A phenylalanine next to a glycine, on a helix that also carries a lysine and an arginine, marked the binding site on this target, a neutral endopeptidase from Bradyrhizobium (possibly just one domain of it). The binder was a 118-residue nanobody. All structures and binding effects described here came from computation, not measurement.

Target sequence: MSDPVSTIFEKASVKQGTEMTEAILSIDAFIEGNNQRAPLQIIVFAPERTDQSEYACLVRAPSLLGPDKLIYGIDQEQAKSLAIGFVKRLLKDKRLVDGSGKALKF

Starting nanobody: QVQLVETGGGLVQPGGSLKLSCAASGSLLSFNLVGWYRQAPGKQRELVATMSSDGDINSEDSVKGRFTISRDNAKNTVYLQMNSLKPEDTAVYYCNAASYLDDMKNYWGQGTQVTVSS

Residues are numbered sequentially along each chain, not by an antibody scheme. The target's phenylalanine, F86, belonged to a helix running from E77 to R89, with a strand (I71 to G73) and a loop (I74 and D75) nearby.

In the starting model, the binder's L33 and Y100 lay against the helix, N58 hydrogen-bonded to the target's E77, and N96 and N106 to its Q78. The binder's D54 and D56 paired with the target's K88, and M104 rested on Y72. Framework residues Y37 and W108 covered the target's I74, with Y37 also hydrogen-bonding to D75. Every mutation below was made in the binder, on the best design so far.

## Mutant 1: D56Q

With D56Q applied, binding was expected to stay about level with the starting design. The CDR2 aspartate had formed a salt bridge with the target's K88, whereas the neutral glutamine only grazed that lysine. This bridge appeared dispensable, perhaps because the binder's D54 offered K88 another negative charge. The starting design was retained.

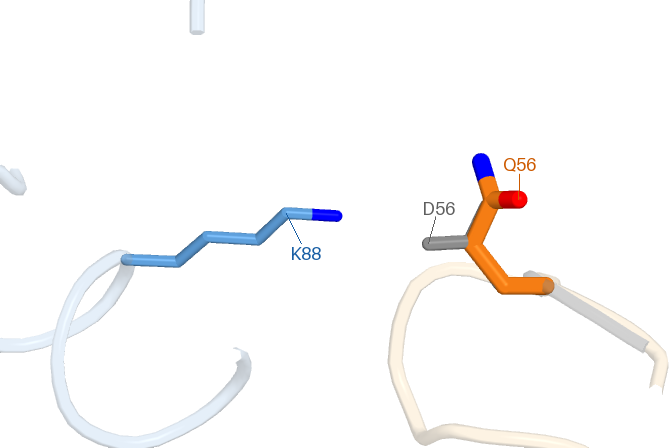
D56Q near the target's K88, with the old side chain in gray, the new one in orange and the target in blue. Throughout, dashed lines are the polar contacts of just the one model drawn; the text goes by what most predictions agree on, which may be fewer bonds.

## Mutant 2: Y100W

Y100W was evaluated next, and the predicted effect on binding was unfavorable. In CDR3, the tyrosine had covered the target's L82, G85 and F86, where the glycine leaves room for a ring to approach the helix. With tryptophan, the complex could not be modelled reliably. The larger ring may have been hard to accommodate among these binder neighbors, and the mutation was set aside.

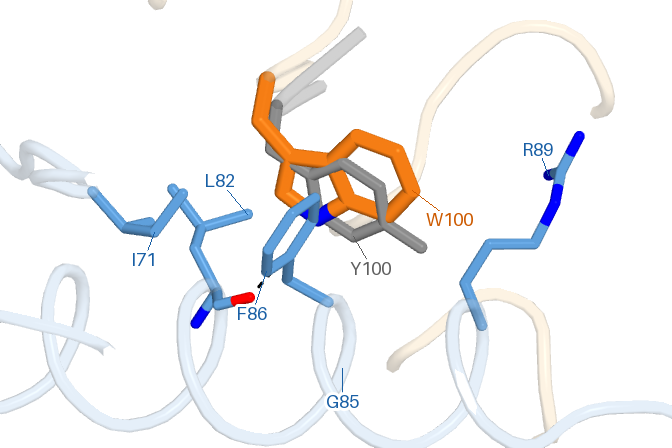
Y100W with the target's I71, L82, G85, F86 and R89.

## Mutant 3: N32G, D54S and L101V

N32G, D54S and L101V together gave what was likely a poorer binder than the starting design. N32 in CDR1 had brushed the target's L82, D54 had paired with K88, and L101 in CDR3 had no lasting partner. The mutant's placement was uncertain. Losing the charge at position 54 may have mattered, but the three effects could not be separated, and none of the mutations was kept.

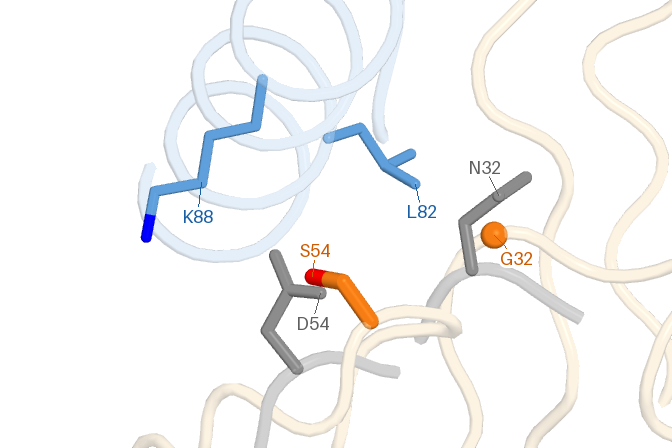
D54S and N32G with the target's L82 and K88.

## Mutant 4: Y100W, L101E and M104F

Edited by Y100W, L101E and M104F, the nanobody was predicted to bind more strongly. W100 kept the tyrosine's contacts with the target's L82, G85 and F86 and extended them to I71 and R89. E101 formed a salt bridge with R89, where leucine had found no partner, and F104 took over the methionine's place on the target's Y72.

Tryptophan had fared worse on its own, so its value evidently depended on its neighbors. The new charge pair or the second ring may have helped seat it. All three mutations were carried forward as the best design so far.

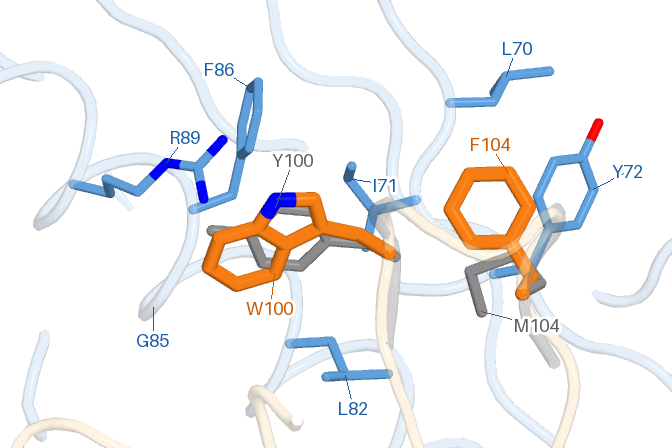
Y100W and M104F, with the two binders superimposed, beside the target's L70, I71, Y72, L82, G85, F86 and R89.

## Mutant 5: L33M

With L33M applied, predicted binding was greatly reduced. The CDR1 leucine had nestled against the target's Q78, S81 and L82, and the methionine mutant had no dependable binding geometry. Both residues are hydrophobic, which suggested that this stretch of helix suited leucine's compact, branched shape better than a longer, flexible chain. L33 stayed.

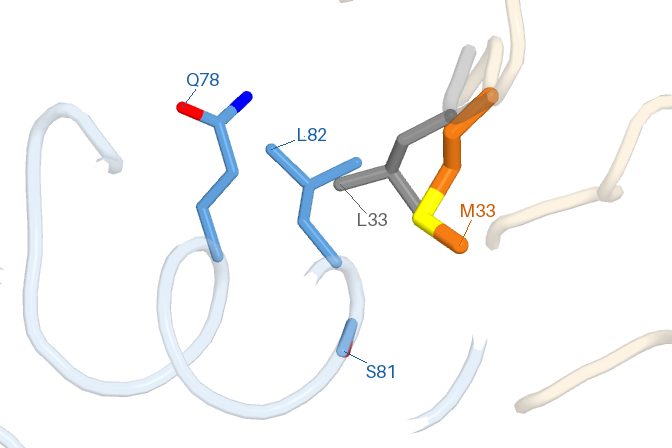
L33M with the target's Q78, S81 and L82.

## Mutant 6: W100M

Once W100M was introduced, binding was expected to fall far below that of the best design so far. The tryptophan had spanned the target's I71, L82, G85, F86 and R89, and with methionine the binder could not be placed with confidence. A slender chain probably could not cover a surface that a broad, flat ring had filled. W100 was retained.

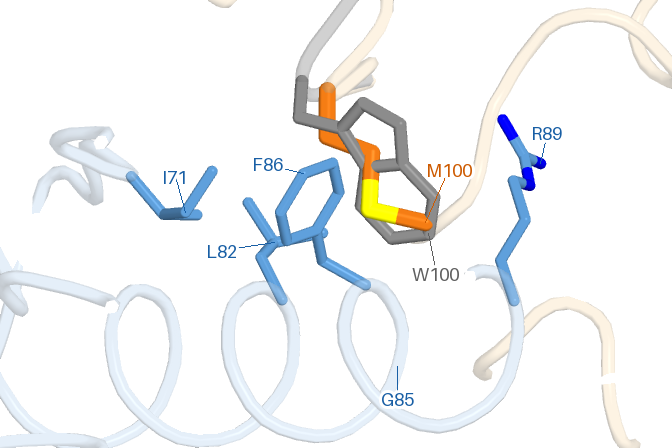
W100M with the target's I71, L82, G85, F86 and R89.

## Mutant 7: D54E

The computed verdict on D54E was favorable. In the best design so far, the binder's D54 lay against the target's K88 but no longer formed a salt bridge. Glutamate kept that contact, added one with G85 and formed a salt bridge with R89, while the binder's S53 gained a hydrogen bond to the same arginine. The extra methylene plausibly brought the charge within reach of R89. This mutant became the best design so far.

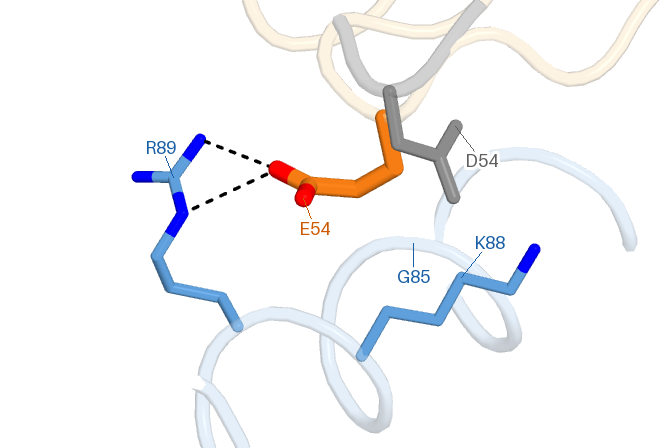
D54E with the target's G85, K88 and R89.

## Mutant 8: D103G

D103G in CDR3 likely made a better binder than the best design so far. Neither aspartate nor glycine held a steady contact with the target, but the interface shifted elsewhere. The binder's Y37 settled against the target's D75, A98 met L82, and E101 regained its salt bridge with R89, which had lapsed in the preceding design. The binder's S53 lost its bond to R89, and its E54 left G85.

The benefit was presumably indirect, perhaps from a backbone freer to turn or from less crowding of negative charge in the loop. G103 was carried forward.

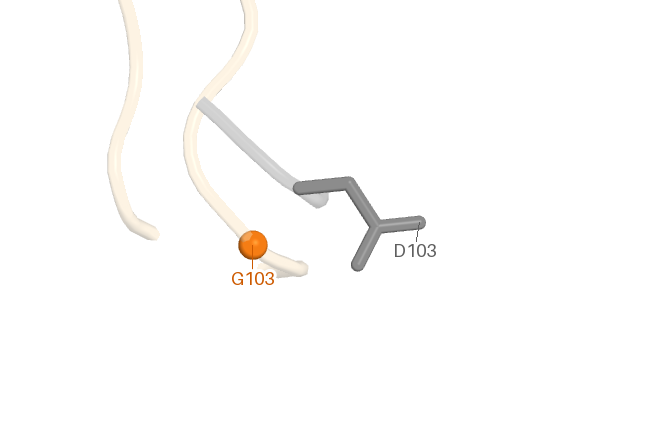
D103G, with no target residue near enough to be drawn.

## Mutant 9: D102G

With the adjacent mutation D102G, the nanobody was predicted to bind far less strongly. D102 had no persistent target partner, yet the glycine mutant yielded no trustworthy model of the complex. The contacts did not explain this loss, though an effect on the shape of CDR3 was possible. D102 was kept.

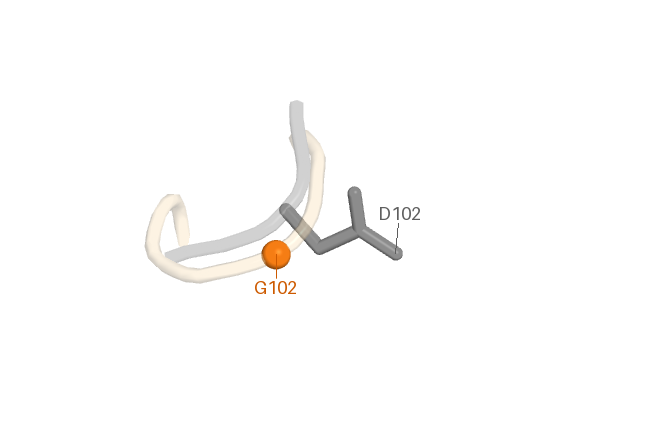
D102G, overlaid on the earlier design, with no target residue close enough to show.

## Mutant 10: N106L

With N106L applied, modelled binding dropped sharply. This CDR3 asparagine had both leaned on the target's I74 and hydrogen-bonded to Q78, and the leucine mutant's position on the target was unresolved. Leucine is similar in size but its side chain cannot form hydrogen bonds, so it may have left Q78 facing an unsuitable nonpolar group. N106 stayed.

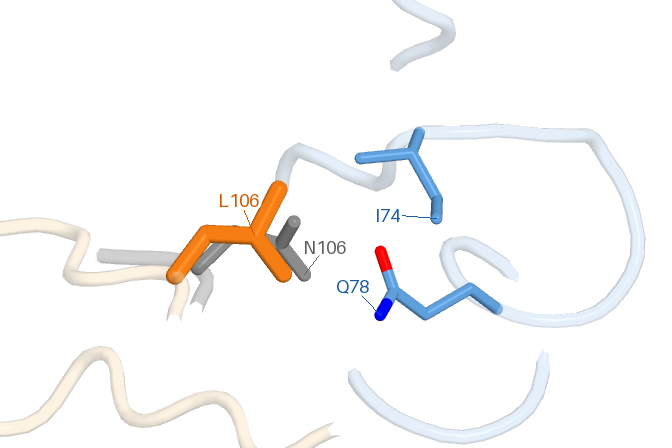
N106L, overlaid on the earlier design, with the target's I74 and Q78.

## Mutant 11: E101L

Once E101L restored the original residue, binding was expected to decrease steeply. The glutamate's salt bridge with the target's R89 gave way to a glancing contact from leucine. This single reversion isolated one member of the earlier triple mutant and suggested that the charge pair mattered greatly in the current design. E101 was retained.

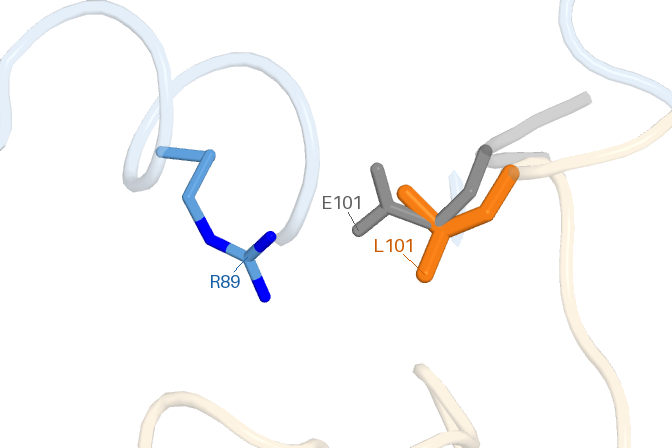
E101L with the target's R89.

## Mutant 12: N32V, D56T and F104N

N32V, D56T and F104N were evaluated together, and the prediction was strongly unfavorable. N32 had only skimmed the target's L82 and R89, and D56 had paired with K88. F104 had lain across the target's E54, Y72, G73 and I74. No reliable arrangement emerged for the mutant.

Since D56Q had been tolerated earlier, replacing the ring with a small polar group was a plausible cause, although F104N was not tested alone. All three mutations were dropped.

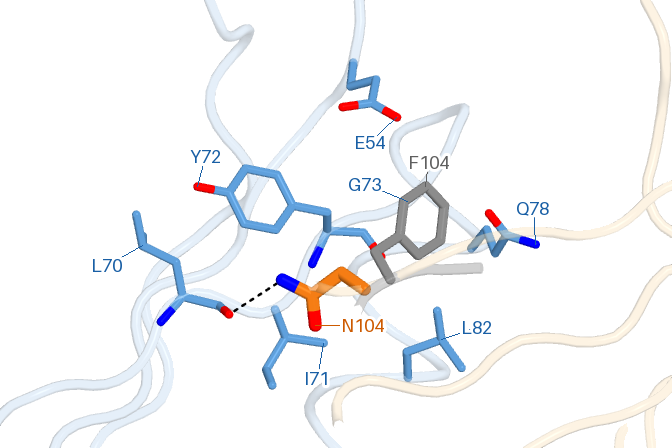
F104N with the target's E54, L70, I71, Y72, G73, Q78 and L82.

## Mutant 13: E101D

E101D likely made a poorer binder than the best design so far. Aspartate preserved the charge but lost the salt bridge with the target's R89 and found no other steady partner. The binder's S53 picked up a hydrogen bond to that arginine, apparently without making up the difference. Position 101 seemed to need reach as well as charge, and glutamate stayed.

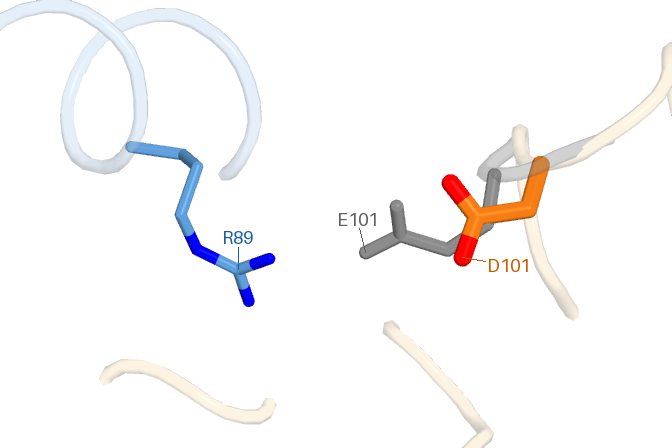
E101D with the target's R89.

## Mutant 14: L28I, S99T and D102G

Carrying L28I, S99T and D102G, the nanobody was predicted to bind about as strongly as the best design so far. None of these positions, 28 in CDR1 or 99 and 102 in CDR3, engaged the target steadily before or after. The binder's Y37 lost its packing against the target's D75.

D102G had been very costly alone, so its effect appeared to depend on context, in a way the contacts did not explain. The mutations were not adopted.

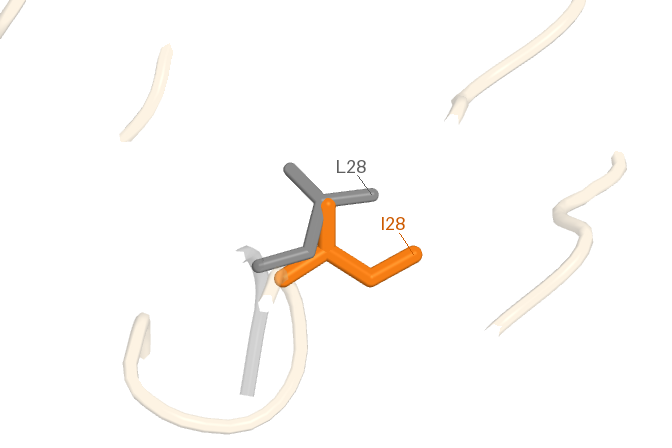
L28I, with no target residue within drawing distance.

## Mutant 15: E54D, W100Y and F104Y

With E54D, W100Y and F104Y applied, computed binding was much weaker. The binder's shortened D54 lost the salt bridge with the target's R89 and scarcely reached K88. Y100 still covered I71, L82 and F86 but lost R89, and its hydrogen bond went to the backbone of F86, where tryptophan's had gone to that of L82. Y104 stayed on the target's E54, Y72 and G73, trading packing on I74 for a bond to its backbone.

Losing hold of R89 from both CDR2 and CDR3 may have driven the decline, but no single mutation could be blamed. None was kept.

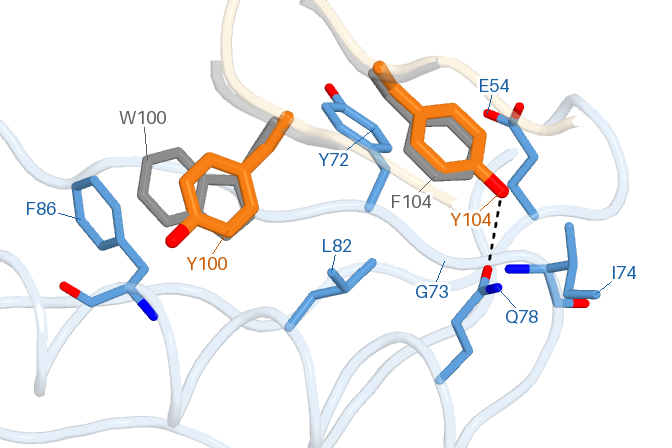
F104Y and W100Y with the target's E54, Y72, G73, I74, Q78, L82 and F86.

## Mutant 16: N106G

Once N106G was introduced, binding was expected to weaken greatly. Glycine gave up both the contact with the target's I74 and the hydrogen bond to Q78. Farther away, the binder's Y37 let go of D75, and E101 lost its salt bridge with R89. Together with N106L, this suggested that asparagine's combination of modest bulk and hydrogen bonding helped position the wider interface. N106 remained.

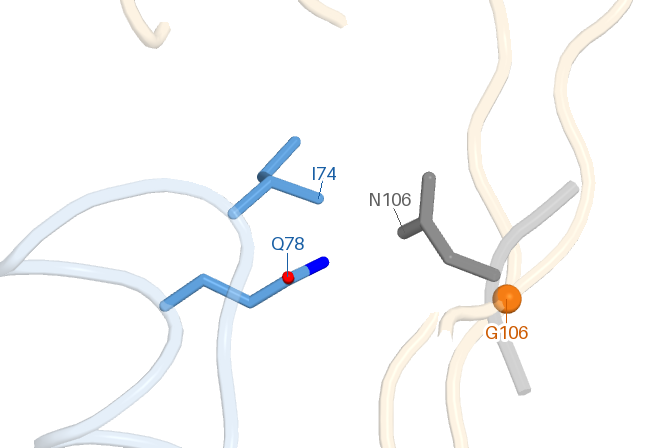
N106G with the target's I74 and Q78.

## Mutant 17: L28I, S53A and S99T

The combination of L28I, S53A and S99T was predicted to be roughly neutral. Positions 28 and 99 again had no steady target partner, and alanine removed only a faint contact between S53 in CDR2 and the target's R89. The binder's Y37 lost its packing on D75. These peripheral changes seemed tolerable together, but were not carried forward.

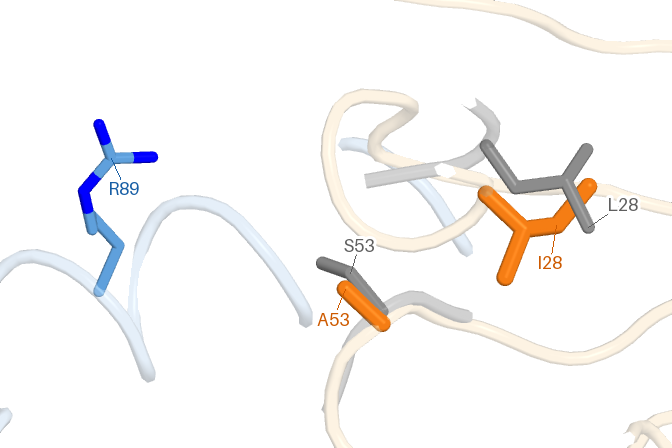
S53A and L28I with the target's R89.

## The final design

The best design overall was mutant 8, which carried D54E, Y100W, L101E, D103G and M104F. It was predicted to bind far better than the starting nanobody, and its interface was modelled with confidence.

Final nanobody: QVQLVETGGGLVQPGGSLKLSCAASGSLLSFNLVGWYRQAPGKQRELVATMSSEGDINSEDSVKGRFTISRDNAKNTVYLQMNSLKPEDTAVYYCNAASWEDGFKNYWGQGTQVTVSS

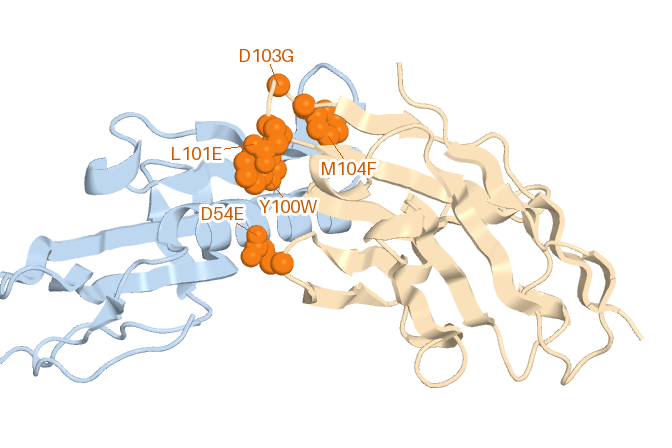
The whole final complex, with the target in pale blue, the binder in pale orange and the side chains that differ from the start as orange spheres.

## What the target wanted from a binder

At the positively charged end of the target's helix, the predictions favored glutamates at binder positions 54 and 101, both long enough to pair with R89. The bridge from D56 to the target's K88 seemed less important.

Over the target's I71, L82 and F86, they favored tryptophan at position 100, though only in the company of E101 and F104. The phenylalanine covered the strand around the target's Y72, but its separate contribution was never isolated. Glycine at 103 appeared to help indirectly.

Around the target's Q78, the predictions favored keeping the branched L33 and the hydrogen-bonding N106. The binder's Y37, L47, N58, N96, A98 and W108 completed the modelled interface but were never varied.

The predictions argued against aspartate at 54, aspartate or leucine at 101, methionine at 33 or 100, and leucine or glycine at 106. They also argued against D102G on its own, even though that position had no steady contact with the target.